# A minibinder against a Planomonospora anti-anti-sigma regulatory factor

The target is an anti-anti-sigma regulatory factor from Planomonospora.

Target sequence: MVDQLLYADPQLRIVCQTSVGPSTVRLIGEIDARNTAEVTRTLAHAARIDDSYVIDGSALTFIDVAGTRALITAVGADRRRLRAPSRPLRHILDIAYPLPTGTVTPPAA

Starting binder sequence: PSRKEYYKEKLERYIGRLSERDLEEIKRAVRRDDKDRALEIIRRALGAEGEEAANLYIIFKYLEEAQ

Folding the sequences together gives this model.
């Protein structure tokens, strides 16, 4: 139960929570064009540590399409690795990256 | 510049292509989370679909919530 800060700016924190299972990379705050490159680098770096990590999007208060694309790229084919999308992320996923019929991303808790 | 100013500038060219009626209906739709209605107007009036439409929806919604 150790939180490691992977990235921070005035609008966003990315923390890694190590546990018995896959690490959880938690996104806290806002992702937009000003920090998307750093998000991409941070997620790529995290993959070298634990290539099976899951992303927790429940604390994202804002994200745009560029940020969402960075998350989709990081989880690749396994959309289940993108958990608990907050409402702004869920909107973009529903509009631009819909899953095949019968698959539903759980809403944020 | 603040995020509000940044997105206001990005949205200005799109707003100029919308009638006042369409702009007001987009604003109403985003305030009530009516994605389908907002996207219908965005596609018809601006020709935007997919990622472009999603980005416009999120920007309109952000600016409406920031007021």

Every structure and effect on binding described here is a computed estimate, and none has been measured.

## Around the target's Ile95, Arg87 and Asp32

In the L39F variant of round 1, the predicted bond with the target is far weaker than in the starting design. The binder's Leu39, in helix 3, rests against the target's Ile95. With phenylalanine there, no reliable complex emerges, perhaps because the rigid ring needs more room than the site offers. Leucine stays.

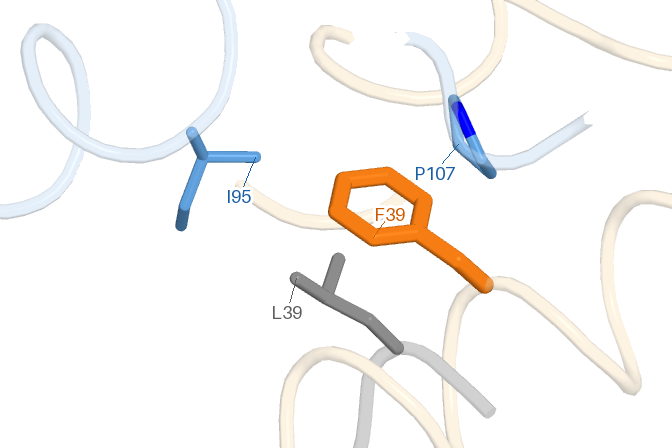
The L39F swap near the target's Ile95 and Pro107, with the old side chain gray, the new one orange and target residues blue. These views use one predicted model apiece and draw its polar contacts as dashes; the text counts only contacts that most of the models share.

What K61D does in round 2 is boost predicted binding. The binder's Lys61, in helix 4, lies against the target's His91 but brings its positive charge close to the target's Arg87. Aspartate forms a salt bridge with that arginine, and the binder's Lys35 gains a hydrogen bond to His91. Turning repulsion into attraction is the likely benefit. This variant becomes the working design.

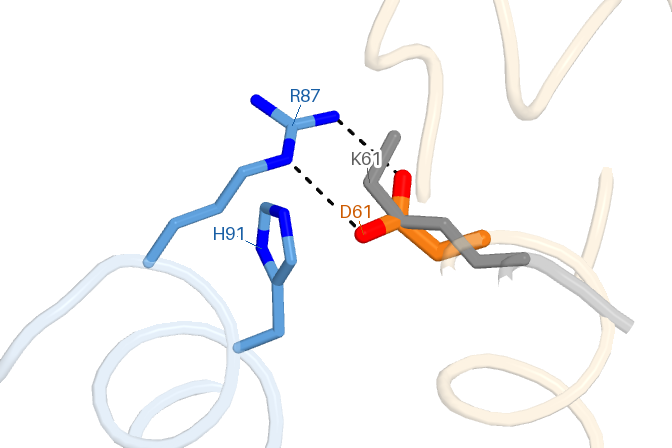
The K61D swap beside the target's Arg87 and His91.

Round 3 tries Y6W, which hardly moves predicted binding. The binder's Tyr6, in helix 1, only grazes the target's Ala33, whereas tryptophan leans on the target's Asp32. A large ring probably gains little beside a charged side chain, and the swap is dropped.

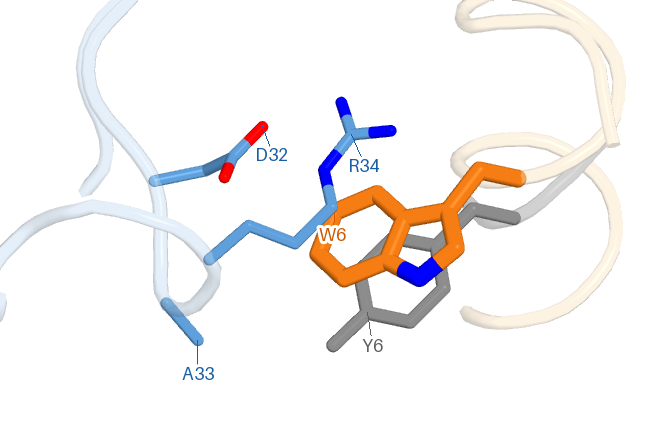
The Y6W swap near the target's Asp32, Ala33 and Arg34.

Once L39K is made in round 4, the binder is expected to grip the target far more loosely than the working design does. Leucine's nonpolar contact with the target's Ile95 gives way to a complex that cannot be modelled with confidence. Isoleucine offers nothing to compensate lysine's charge, which may be the trouble. Leucine again stays.

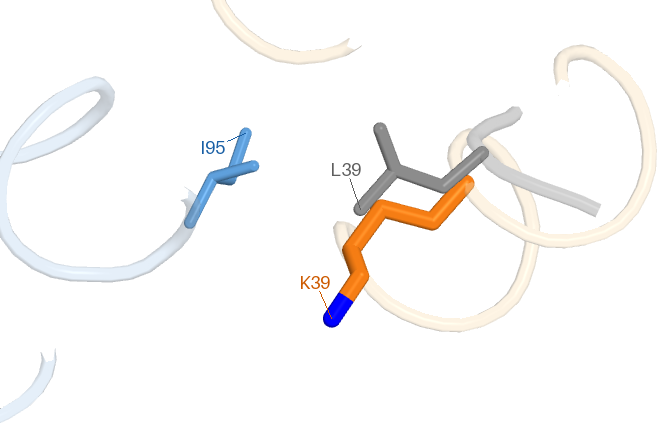
The L39K swap beside the target's Ile95.

## Binder helices 4 and 2

In round 5's variant, carrying E51R and D61Q, the modelled bond is much weaker than in the working design. Both positions are in helix 4. The binder's Glu51 pairs with the target's Arg69, hydrogen-bonds to Tyr97 and touches Val65, while its Asp61 pairs with the target's Arg87. The swaps remove both negative charges, and no dependable pose remains. This round cannot divide the blame, and neither swap is kept.

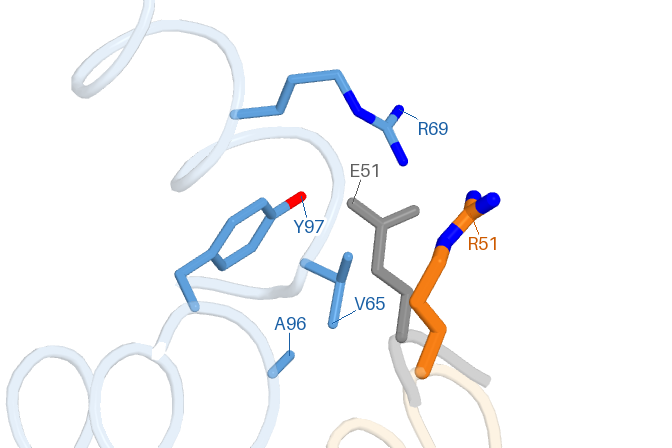
The E51R swap among the target's Val65, Arg69, Ala96 and Tyr97.

What Y57H does in round 6 is sharply reduce predicted binding. The binder's Tyr57, also in helix 4, lies across the target's His91 and Ile95. With histidine, the placement of the binder becomes uncertain. The smaller, more polar ring presumably covers this surface less well, and tyrosine is retained.

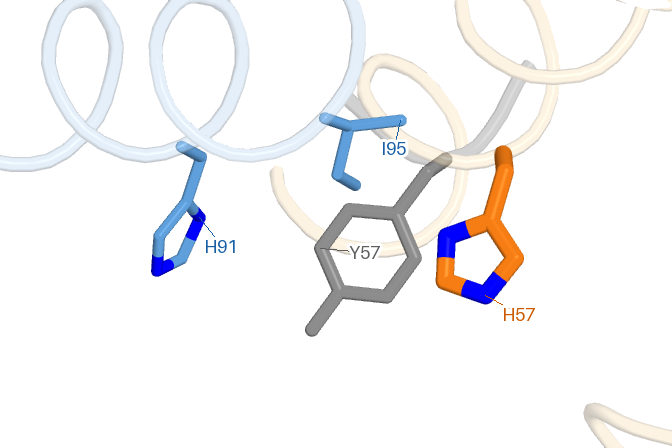
The Y57H swap beside the target's His91 and Ile95.

Round 7 tries V30A, which impairs computed binding. At this helix 2 position, valine and alanine alike merely brush the target's Arg87, so direct contact explains little. The binder's Lys35 does lose its hydrogen bond to the target's His91, hinting that valine helps support nearby parts of the binder. Valine stays.

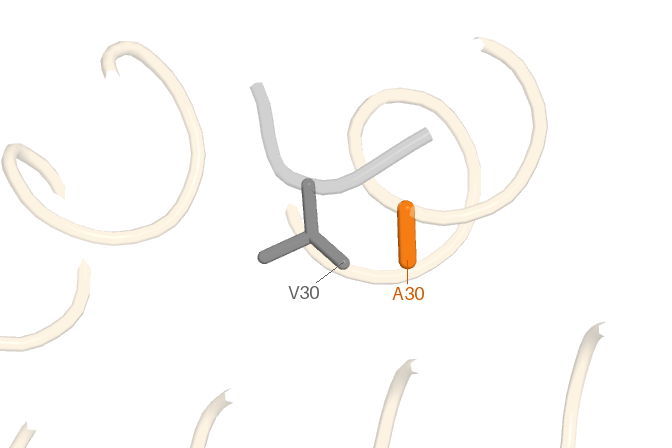
The V30A swap, with no target residue near enough to be drawn.

Once A54D and E65D are made in round 8, the predicted grip is far looser than the working design's. In helix 4, the binder's Ala54 sits against the target's Ile95, and its Glu65 forms a salt bridge with the target's Arg87. The variant yields no trustworthy pose. Asp54 may force a charge against a nonpolar surface, and the shorter Asp65 may fall short of the arginine, but the effects cannot be separated. Both swaps are discarded.

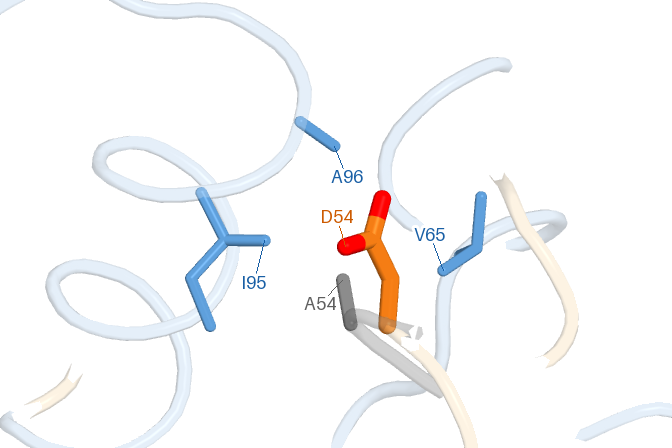
The A54D swap near the target's Val65, Ile95 and Ala96.

In the I58M variant of round 9, the predicted bond is far stronger than in the working design. The binder's Ile58, in helix 4, nestles against the target's Pro88, His91 and Ile92. Methionine keeps these contacts and also reaches the target's Phe62, so its longer, flexible chain seems to fit this largely nonpolar surface better.

Other contacts rearrange. The binder's Tyr7 moves its hydrogen bond from the target's Asp64 to Asp32, and the binder's Asp33 and Lys35 settle against the target's His91 and Asp94, respectively. Hydrogen bonds from the binder's Pro1 to the target's Arg34, and from Lys35 to His91, disappear. Met58 joins Asp61 in the working design.

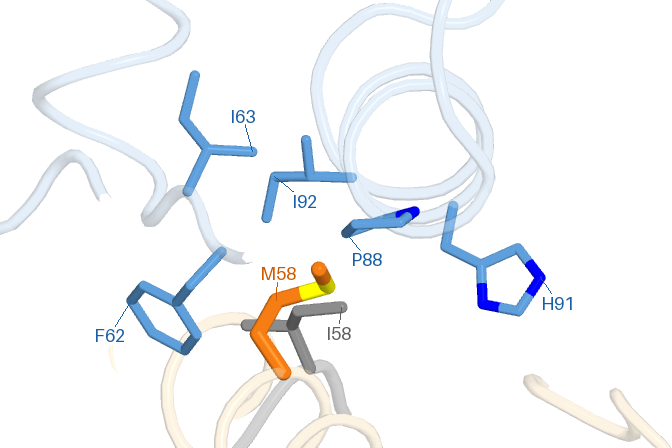
The I58M swap among the target's Phe62, Ile63, Pro88, His91 and Ile92.

## Binder helices 3 and 2

What L39V does in round 10 is reduce predicted binding. Valine is shorter than leucine and only skims the target's Ile95, while the binder's Asp33 and Met58 lose touch with the target's His91. In helix 1, the binder's Arg3 and Tyr7 gain contacts with the target's Gln11 and Glu30, respectively, apparently too little to compensate. The working design is unchanged.

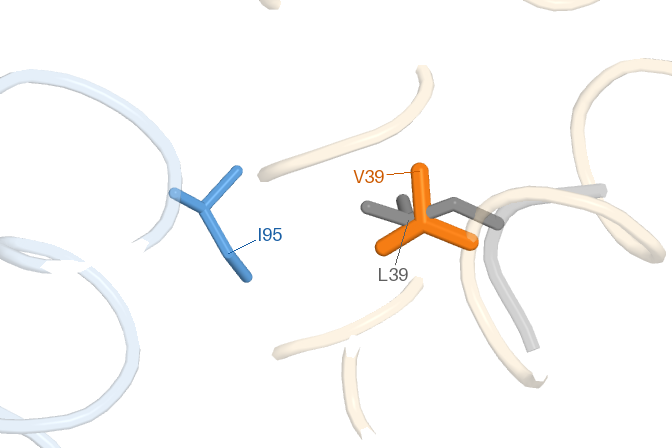
The L39V swap beside the target's Ile95.

Round 11 tries L23G, which leaves computed binding about where it was. Neither leucine nor glycine at this helix 2 position makes lasting contact with the target. Glycine often destabilizes helices, but no clear cost shows here. The swap is not adopted.

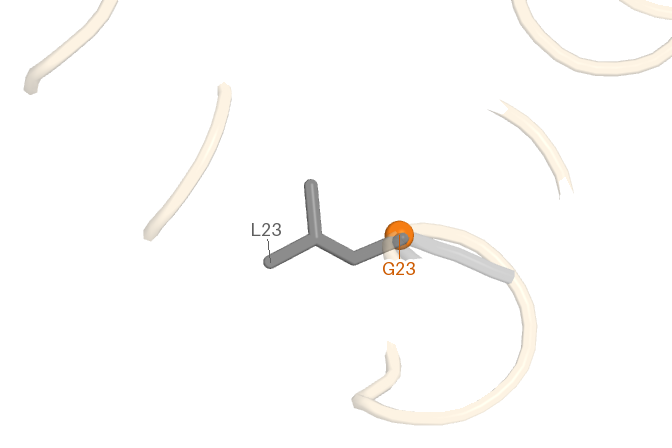
The L23G swap, with no target residue close enough to be shown.

Once R21E and L39V are made together in round 12, the binder is expected to grip more tightly than the working design does. Position 21, in helix 2, has no steady contact with the target before or after. The pose shifts, however, and Val39 now sits properly against the target's Ile95. The binder's Arg3 gains a salt bridge to the target's Asp32 and contact with Phe62, and the binder's Glu51 hydrogen-bonds to the target's Tyr97. The binder's Tyr6, Tyr7 and Asp33 give up contacts with the target's Arg34, Asp32 and His91, respectively.

Since L39V alone is unfavorable in the same background, R21E makes the difference in this pairing, though the contacts do not reveal how, and it is not tried by itself. Both swaps enter the working design.

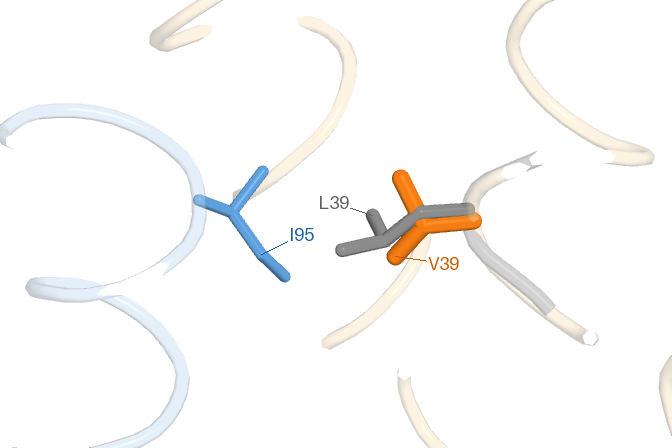
The L39V swap beside the target's Ile95, with the earlier binder laid onto the new pose.

## Around the target's Asp94, Arg69 and Ile95

In round 13's variant, carrying K35M and D61P, the modelled bond is far weaker than in the working design. In helix 3, the binder's Met35 still touches the target's His91 and Ile95 but loses lysine's salt bridge to Asp94. The binder's Pro61 abandons the salt bridge to the target's Arg87 and may distort helix 4, where Tyr57 loses a hydrogen bond to the target's His91. Either swap could be responsible, and neither is kept.

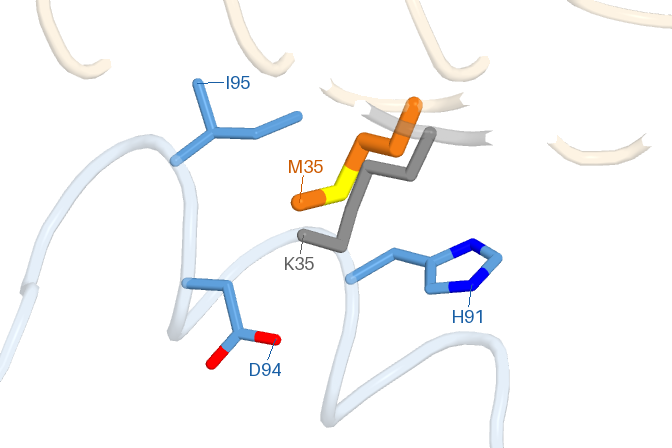
The K35M swap beside the target's His91, Asp94 and Ile95.

What E51V does in round 14 is greatly reduce predicted binding. Valine still touches the target's Val65 but cannot reproduce glutamate's salt bridge to Arg69 or hydrogen bond to Tyr97. The pose shifts: the binder's Val39 leaves the target's Ile95, and its Arg3 trades contacts with the target's Asp32 and Phe62 for others at Pro10, Gln11 and Glu30. Glu51 appears to anchor the arrangement, and it stays.

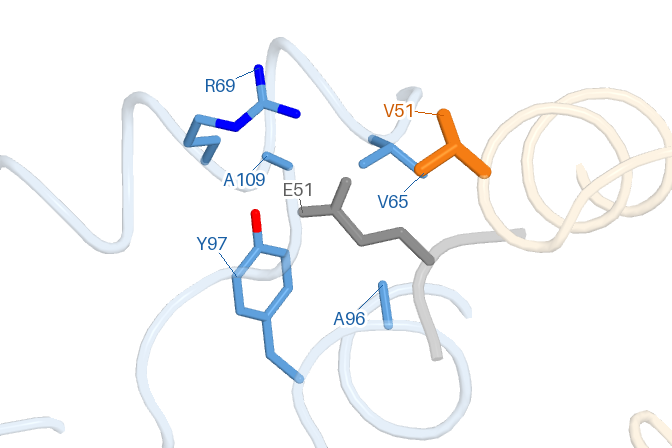
The E51V swap among the target's Val65, Arg69, Ala96, Tyr97 and Ala109.

Round 15 tries A53F, which severely impairs computed binding. The binder's Ala53, in helix 4, makes only glancing contact with the target's Ile95, yet phenylalanine leaves the complex without a settled pose. The ring may crowd the interface or the binder's own helices. Alanine is retained.

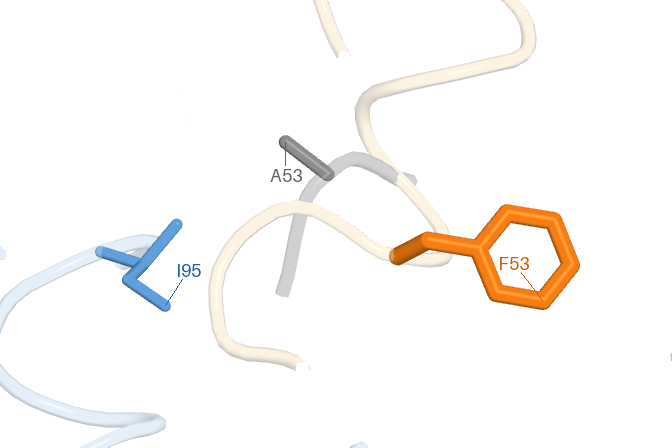
The A53F swap near the target's Ile95, with the variant laid onto the earlier design's pose.

Once E51R is made alone in round 16, the predicted grip is far looser than the working design's. Arginine keeps contact with the target's Val65 but loses Arg69 and Tyr97. The binder's Ala54 and Met58 also part from the target's Ile92 and Asp64, respectively, while its Arg3 and Asp33 change contacts. Neutral valine fares badly here too, so the missing carboxylate is the likely common cause, and charge repulsion may add to it. Glutamate stays.

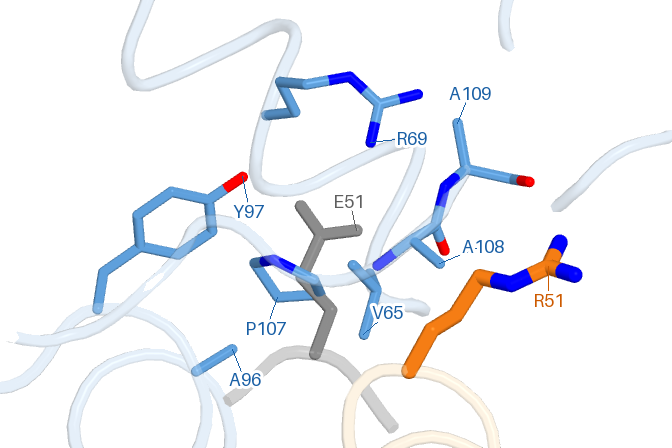
The E51R swap near the target's Val65, Arg69, Ala96, Tyr97 and residues Pro107 to Ala109.

## The assembled interface

The best design overall comes from round 12 and carries R21E, L39V, I58M and K61D. Its interface is modelled with confidence, and it is predicted to bind far better than the starting design.

Final binder sequence: PSRKEYYKEKLERYIGRLSEEDLEEIKRAVRRDDKDRAVEIIRRALGAEGEEAANLYMIFDYLEEAQ

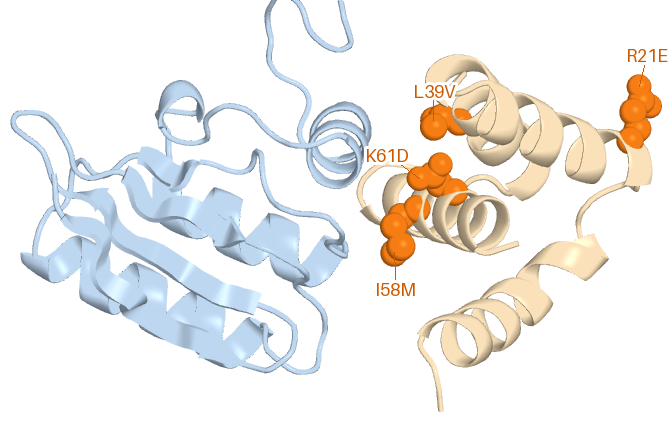
The whole final complex, with the target pale blue, the binder pale orange and side chains that differ from the start as orange spheres.

## What the target wants from a binder

The predictions favor a closely fitted nonpolar center. Binder position 58 prefers methionine to isoleucine, and in the final pose it meets the target's Phe62 and Asp64. The target's Ile95 is covered by the binder's Tyr57, small Ala54 and an aliphatic residue at 39: leucine, or valine when accompanied by Glu21. The binder's Tyr7 and Tyr62 also lie against the target's Phe62, though neither is varied.

Around this center, the predictions favor complementary charges. The best evidence is for glutamate at 51, facing the target's Arg69 and Tyr97, and aspartate at 61, facing Arg87. The binder's Lys35 pairs with the target's Asp94, its Arg3 with Glu30 and Asp32, and its Asp33 with Arg87, but their separate contributions are untested.

The predictions disfavor positive charge facing the target's arginines, valine at 51, phenylalanine at 39 or 53, lysine at 39, histidine at 57 and alanine at 30. Aspartate at 54 and proline at 61 are suspect, although each appears only alongside another swap.